# Nanobody design against a PPC domain-containing protein from Alcaligenaceae

Target sequence: MTDKIECGRVGRIVTARLMCNDDLVTGIEDACVKYGINRAFVKSGLGSLFRTSLMQNEGAHAKTIEVSGFAVEVLSLNGEIELAPATQTPVARLYGIVADNQGTVFAGRFVKSEAPVCVTVEVVIQEWIASDERYG

Starting nanobody, numbered sequentially along the chain: QVQLQESGGGLVQPGGSLRLSCAASGSTSDILLMGWYRQVPGKERELVATILSDDNTYFADSARGRFTISRGNAKNTVYLQMNNLKPEDTAVYYCWSALWYNLRTATWGQGTQVTVSS

Modelled complex:
Amino acid sequence: MTDKIECGRVGRIVTARLMCNDDLVTGIEDACVKYGINRAFVKSGLGSLFRTSLMQNEGAHAKTIEVSGFAVEVLSLNGEIELAPATQTPVARLYGIVADNQGTVFAGRFVKSEAPVCVTVEVVIQEWIASDERYG
Amino acid sequence: QVQLQESGGGLVQPGGSLRLSCAASGSTSDILLMGWYRQVPGKERELVATILSDDNTYFADSARGRFTISRGNAKNTVYLQMNNLKPEDTAVYYCWSALWYNLRTATWGQGTQVTVSS
């Protein structure tokens, strides 16, 4: 439970088309760098990957599963973008649901550099502009 | 309908090379993707390489740097050049294709055996 409610407004809404062999995670981060977006939510993503790695669970029970097929369909994509303090670059934490070519569904956190786009993935990124004291 | 014919498999020593061929026939204008999977007995098929109709390519980590994929002049034949072969590359190699309107339904070839042994 957070001790604080944050108010803000929608900044820019960016639709990005990731192309063959772009990485899902770094491609979204690169789009954020290109437009100077440091804080955002990823609201949707649809398309296909050649494969992906998904992290499931945390801590000592954390595991990564590999999902492959000739097209791994992205059925759900959401997440957030925050500026990493150490590098001053936007970092994406992305979660979603995919299906392999047998129709089996898998869910988890997309591992960076392990989600190459097959044909395209269309992504909606919604910039978040936090209120300061003048909005309450 | 698409039919795939594979050739080029065989026995090779470690460090050797093989070139696999896959010829597609039938309704080939609908093909968006062609490529190669491989299967070791008792394991699931794994992706090796893919070529899209616009000639963009993708390689699994195990193949990157050692294998290349290309398309013939008529665009209905796809080649997998495998260099610096290792015993771990021993598998049945399947050509596959997918149509632009149905990526979930693949056409598979019959497979060609590649054996890398000393």

All structures and outcomes here are computed predictions, not experimental measurements.

## 1. N56K

The binder's N56, in CDR2, rests against the target's loop residue C20, and this trial replaces it with lysine. The variant underperforms the starting design in silico, so the start remains the incumbent. No reliable bound arrangement emerges. A long, charged side chain may fit poorly beside C20 in this setting, though there are no contacts to confirm that.

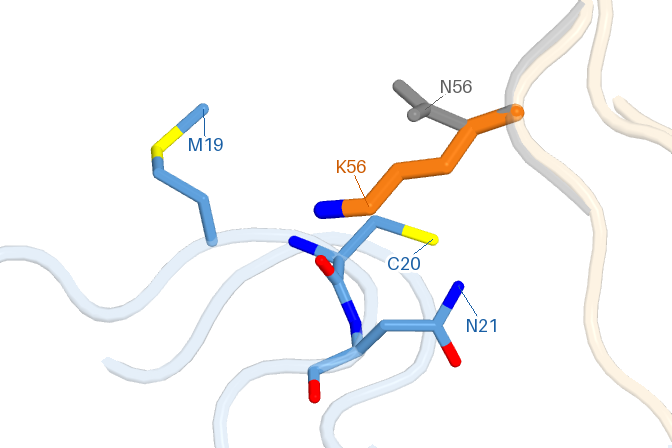
N56K laid onto the earlier pose near target M19, C20 and N21, with the old side chain gray, the new one orange and target residues blue. Dashes in these pictures mark polar contacts in a single prediction; the description keeps to bonds found in a majority of the models.

## 2. T57Y

Next along CDR2, the binder's T57 hydrogen-bonds through its backbone to target N21. With tyrosine here, the design is predicted to bind better and becomes the incumbent. Y57 makes the same backbone bond and gains no clear side-chain partner, so the contacts do not explain the improvement. The ring may help hold the loop in a useful shape.

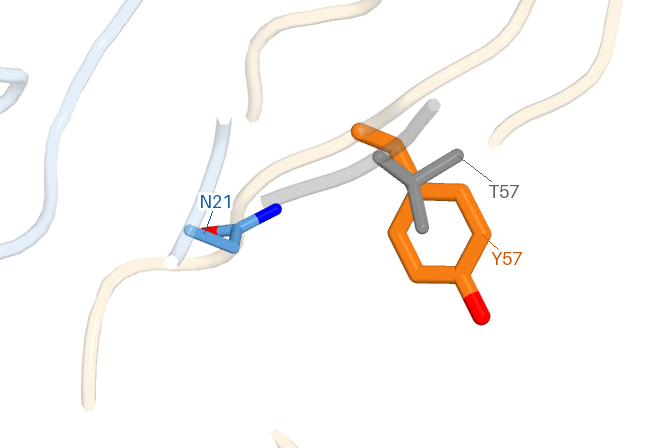
T57Y beside target N21.

## 3. N56R

Arginine takes the place of the binder's N56, the neighbor of target C20. The result underperforms the incumbent by a wide margin in silico and is dropped. Its position on the target is uncertain, as it was with lysine. Together, the two trials suggest that a long, positive side chain is hard to accommodate here with the rest of the binder as it stands.

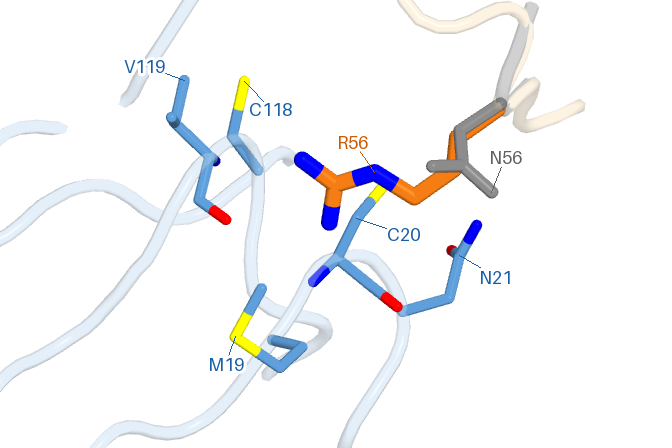
N56R overlaid on the earlier pose, with target M19, C20, N21, C118 and V119.

## 4. N56M

This swap offers target C20 a methionine in place of the binder's N56. Predicted binding is essentially unchanged, and the incumbent keeps its asparagine. M56 lies against C20, but the binder's L52 loses its own contact with that residue, so the swap may simply trade one contact for another. Methionine is long but uncharged, which hints that length alone was not the trouble with lysine and arginine.

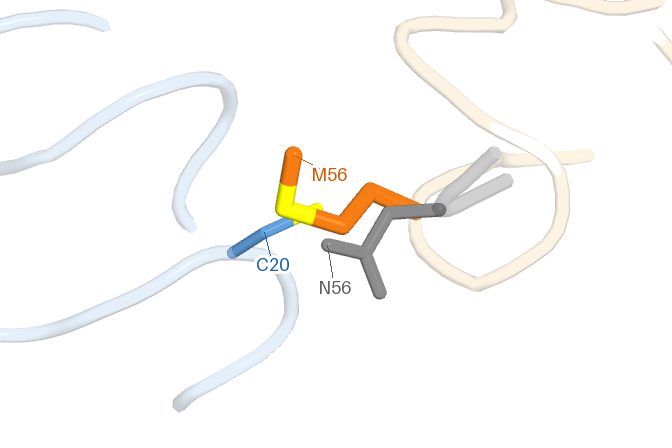
N56M next to target C20.

## 5. L33I, T50N and L103F

One swap falls in each of the binder's CDRs. In the incumbent, L33 touches target C118, T50 meets target F50, and L103 sits against target A71. The combination is predicted to bind far worse and is discarded. It has no dependable pose. Moving a branch point at 33, placing an amide beside an aromatic ring and adding bulk at 103 could each disturb the fit, but their effects cannot be separated.

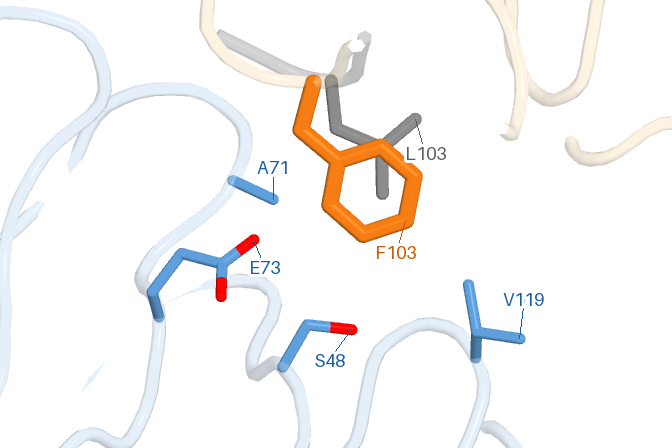
L103F with target S48, A71, E73 and V119.

## 6. Y58S

The binder's Y58, in CDR2, lies against target F50 and P116 and hydrogen-bonds to target R51. Swapping it for serine makes the design underperform heavily in silico, so Y58 stays. The variant cannot be placed on the target with any certainty. Serine keeps a hydroxyl but lacks the ring, and it probably can neither cover F50 and P116 nor reach R51.

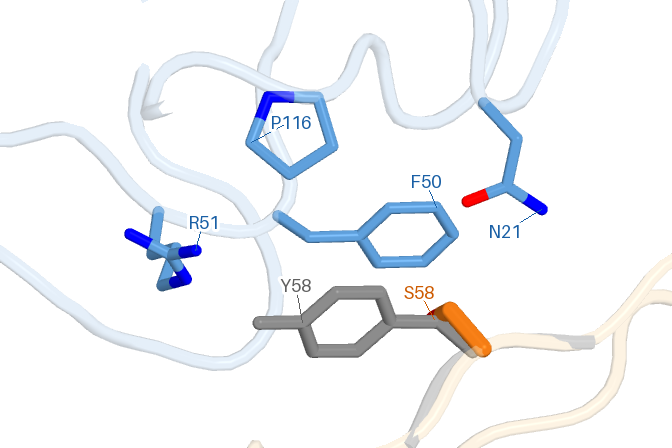
Y58S superimposed on the earlier pose, among target N21, F50, R51 and P116.

## 7. Y58V

Valine is tried at the same binder position, where tyrosine engages target F50, R51 and P116. Predicted binding is much worse, and the incumbent stands. Again no convincing complex forms. Valine is hydrophobic but short and unable to hydrogen-bond through its side chain, so a small nonpolar group seems no better a substitute than a small polar one.

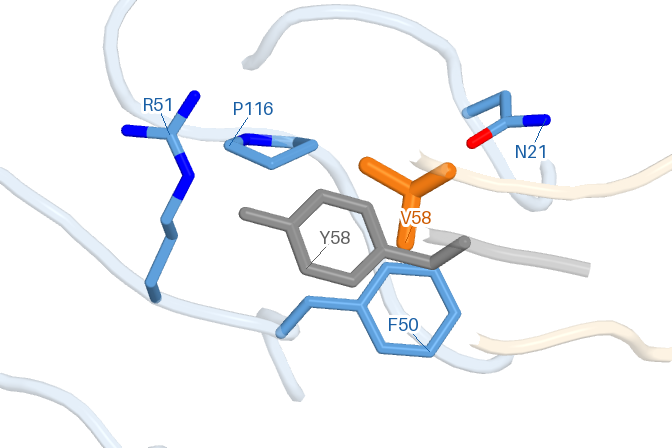
Y58V with target N21, F50, R51 and P116.

## 8. L33S, L52I and L103N

All of these swaps replace binder leucines: L33 at target C118, L52 against target C20 and F50, and L103 at target A71. In silico the variant badly underperforms the incumbent, and none of its swaps is kept. The model leaves its binding mode unresolved. Serine and asparagine put polar groups where there were nonpolar contacts, a plausible cost, but the loss cannot be assigned to any one swap.

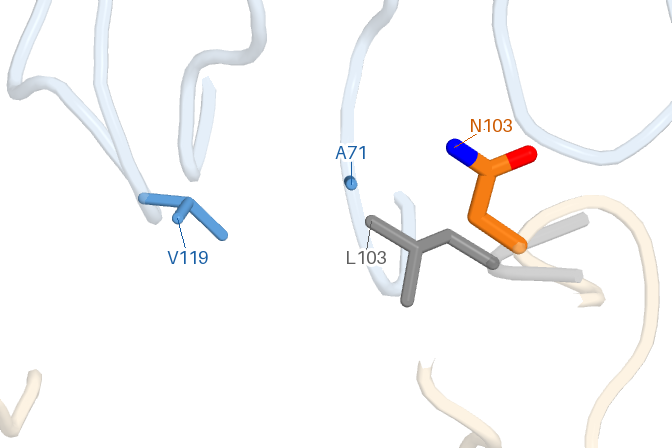
L103N set onto the earlier pose near target A71 and V119.

## 9. R104S

In CDR3, the binder's R104 forms a salt bridge with E73 on a target strand. Shortening it to serine leaves the design about level with the incumbent in silico, and the swap is not adopted. S104 only grazes target F70, E73 and N101. Elsewhere, the binder's L103 loses contact with target A71 and its W108 with target F70.

That these losses cost so little suggests the salt bridge contributes little overall. Exposed ion pairs often do, because pairing the charges means stripping water from them.

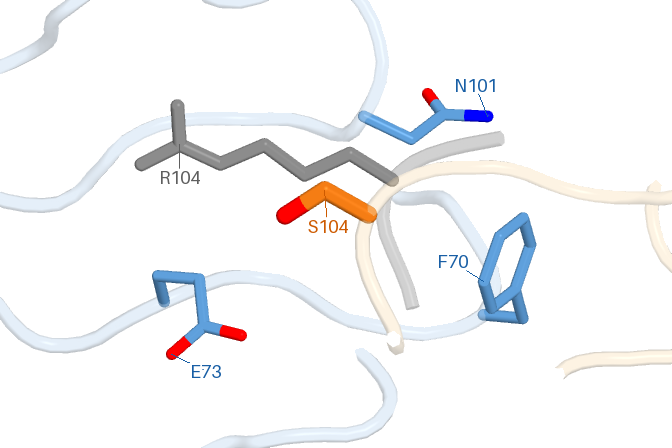
R104S near target F70, E73 and N101.

## 10. L52I, N56R and R104F

The binder's L52 contacts target C20 and F50, its N56 contacts C20, and its R104 pairs with target E73. Changed together to isoleucine, arginine and phenylalanine, they give a design that outperforms the incumbent in silico. All three swaps are carried forward.

I52 now meets target C118 and V119, R56 rests against C20, and F104 lies over E73 and A99. The ring may suit the nonpolar parts of those strand residues, while I52 finds hydrophobic partners on a different loop. This trial does not show which swap is responsible. N56R alone was very unfavorable in trial 3, so its effect appears to depend on the surrounding residues.

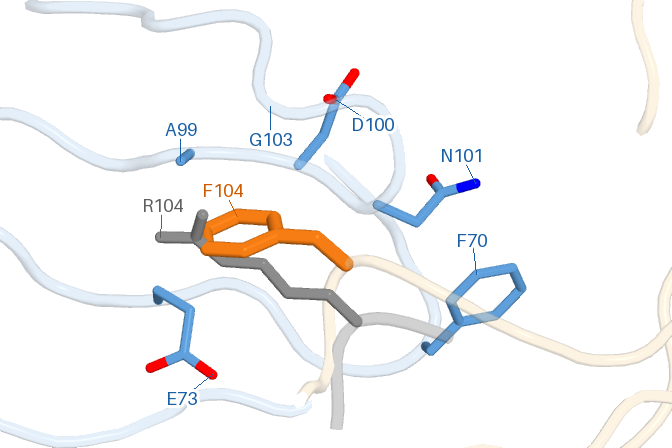
R104F with target F70, E73, A99, D100, N101 and G103.

## 11. Y57T

The binder's Y57, whose backbone bonds to target N21, is returned to its original threonine. The reversion is predicted to bind far worse, so tyrosine is retained. No trustworthy pose results, even though threonine made the same bond in the starting design. This agrees with trial 2 in favoring tyrosine, for a reason the contacts do not reveal.

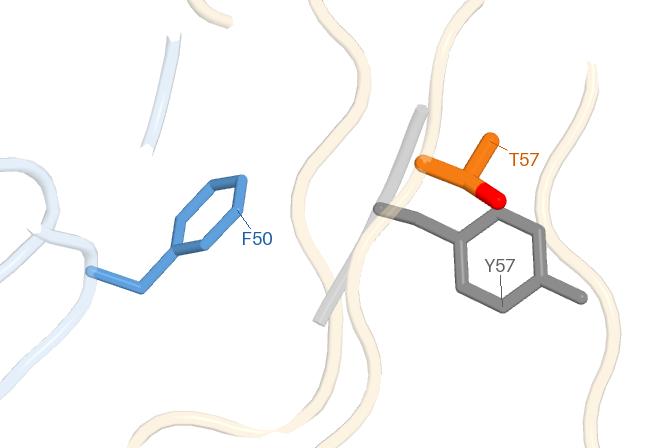
Y57T shown with target F50.

## 12. Y58L

In the incumbent, the binder's Y58 spans target F50, R51 and P116. Leucine in its place underperforms by a large margin in silico and is set aside. L58 still reaches F50 but loses R51 and P116. Taken with serine and valine, this suggests that the site needs the reach and flat face of a ring. No other aromatic is tested, so the value of the hydroxyl itself remains open.

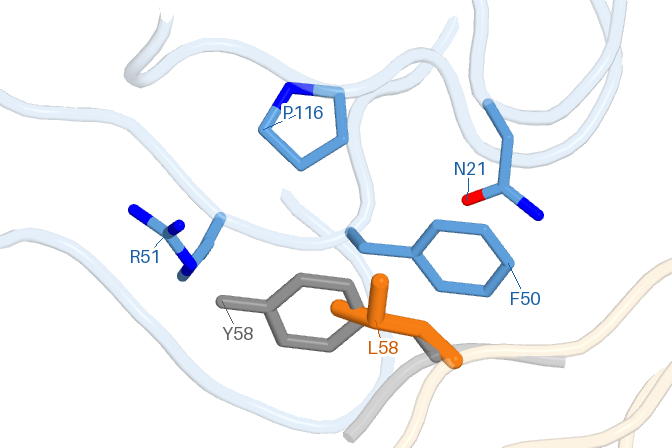
Y58L among target N21, F50, R51 and P116.

## 13. Y57M

Methionine replaces the binder's Y57, which engages target N21 through its main chain. The incumbent stays, as the variant is predicted to bind much worse. Its placement on the target is unreliable. Methionine has the same backbone groups and is fairly large and hydrophobic, so the preference may be for tyrosine's rigid ring or its hydroxyl, although no contact demonstrates this.

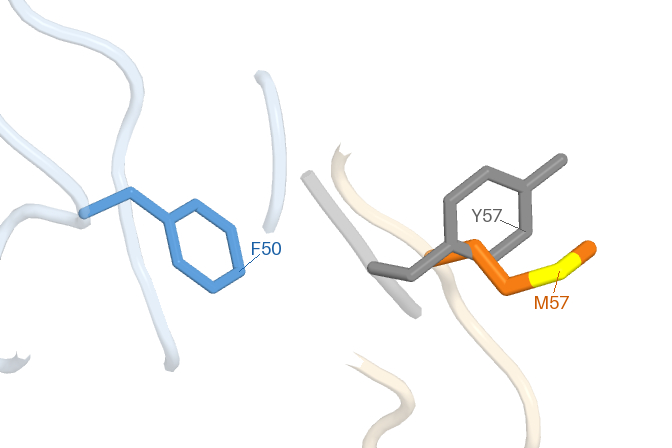
Y57M shown with target F50.

## 14. L33F, Y57T and F104R

Here the binder's L33, against target C118, grows to phenylalanine. Y57, bonded to target N21, reverts to threonine, and F104, over target E73 and A99, reverts to arginine. The set strongly underperforms in silico and is not kept. No well-defined complex is obtained. Y57T alone caused a large loss in trial 11, so this result says little about the other two swaps.

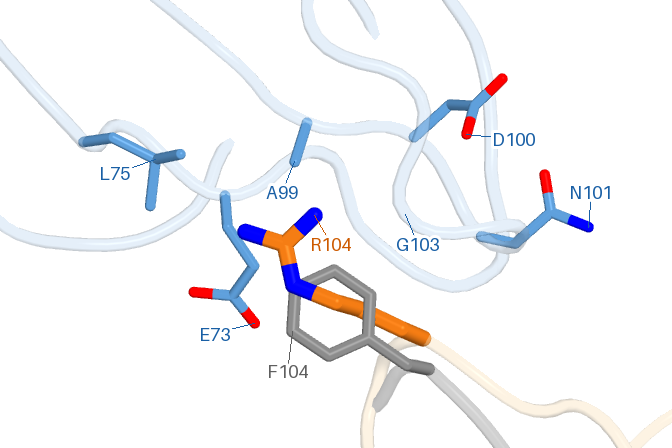
F104R placed on the earlier pose, with target E73, L75, A99, D100, N101 and G103.

## 15. A98V

The binder's A98, in CDR3, only brushes target F70. With valine there, the design is predicted to bind better and takes over as the incumbent. V98 makes a fuller contact with the F70 ring. Its extra methyl groups probably fill space that alanine left open, burying more nonpolar surface with little added flexibility.

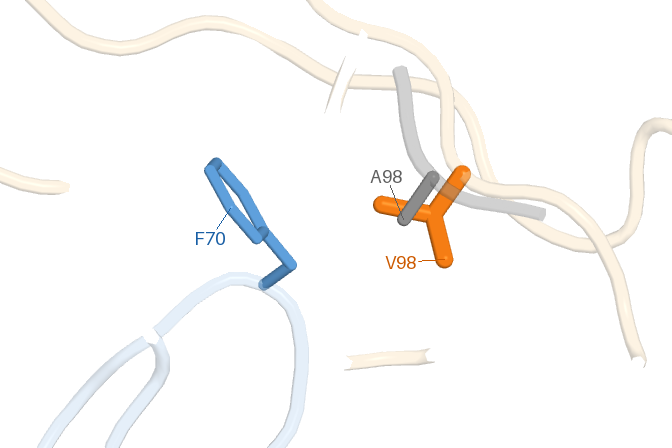
A98V beside target F70.

## 16. F104R

In the incumbent, the binder's F104 lies across target E73, A99, D100, N101 and G103. Restoring arginine, this time alone, gives far worse predicted binding, and phenylalanine stays. The variant has no credible pose, despite the chance to pair with E73 again.

This isolates F104 as important in the current design and suggests that it contributed in trial 10. Since serine and arginine performed alike in trial 9, the patch seems to reward a broad nonpolar face more than a complementary charge.

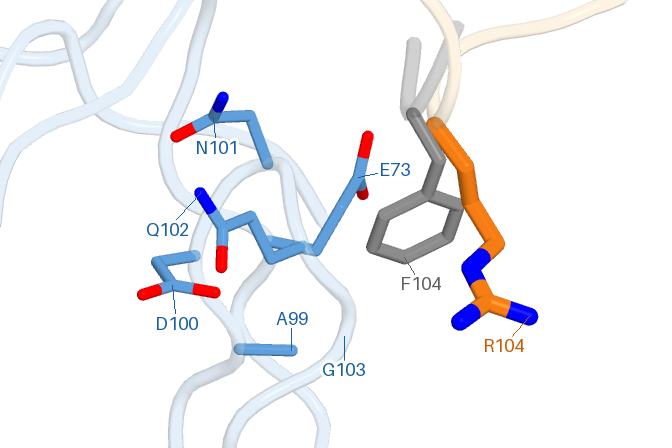
F104R overlaid on the earlier pose, with target E73, A99, D100, N101, Q102 and G103.

## The final design

The best design overall comes from trial 15 and carries L52I, N56R, T57Y, A98V and R104F. It is predicted to bind far better than the start, with moderate confidence in the modelled interface.

Final sequence: QVQLQESGGGLVQPGGSLRLSCAASGSTSDILLMGWYRQVPGKERELVATIISDDRYYFADSARGRFTISRGNAKNTVYLQMNNLKPEDTAVYYCWSVLWYNLFTATWGQGTQVTVSS

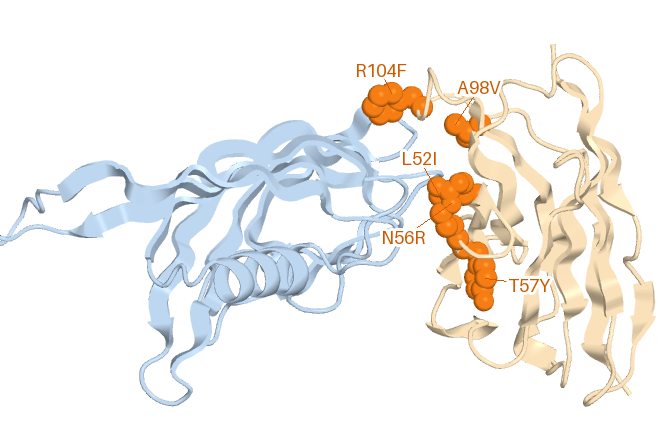
The whole final complex, with the target pale blue, the binder pale orange and the side chains that differ from the start as orange spheres.

## What this target wants

The predictions favor mostly aromatic and nonpolar contacts. Target F70 is surrounded by the binder's Y37, W96, V98, A106 and W108, with Y37 also hydrogen-bonding to the backbone of target G69. Of these binder positions only 98 is varied, and it prefers valine to alanine.

Target F50, R51 and P116 call for tyrosine at binder position 58, and binder T50 also touches F50. Position 57 favors tyrosine too, although its only clear contact is a backbone bond to target N21. The target patch of E73, A99, D100, N101 and G103 favors phenylalanine at binder position 104 despite its acidic residues.

The binder's L32, L33 and I52 cover target V119 and C118, and its L103 meets target E73. Nonpolar side chains look sensible at these positions, but none is tested alone. Binder R56, at target C20, is supported only in combination with I52 and F104.

The predictions argue against smaller, nonaromatic residues at binder position 58, threonine or methionine at 57, a positive residue introduced alone at 56, and trading the ring at 104 for a possible salt bridge.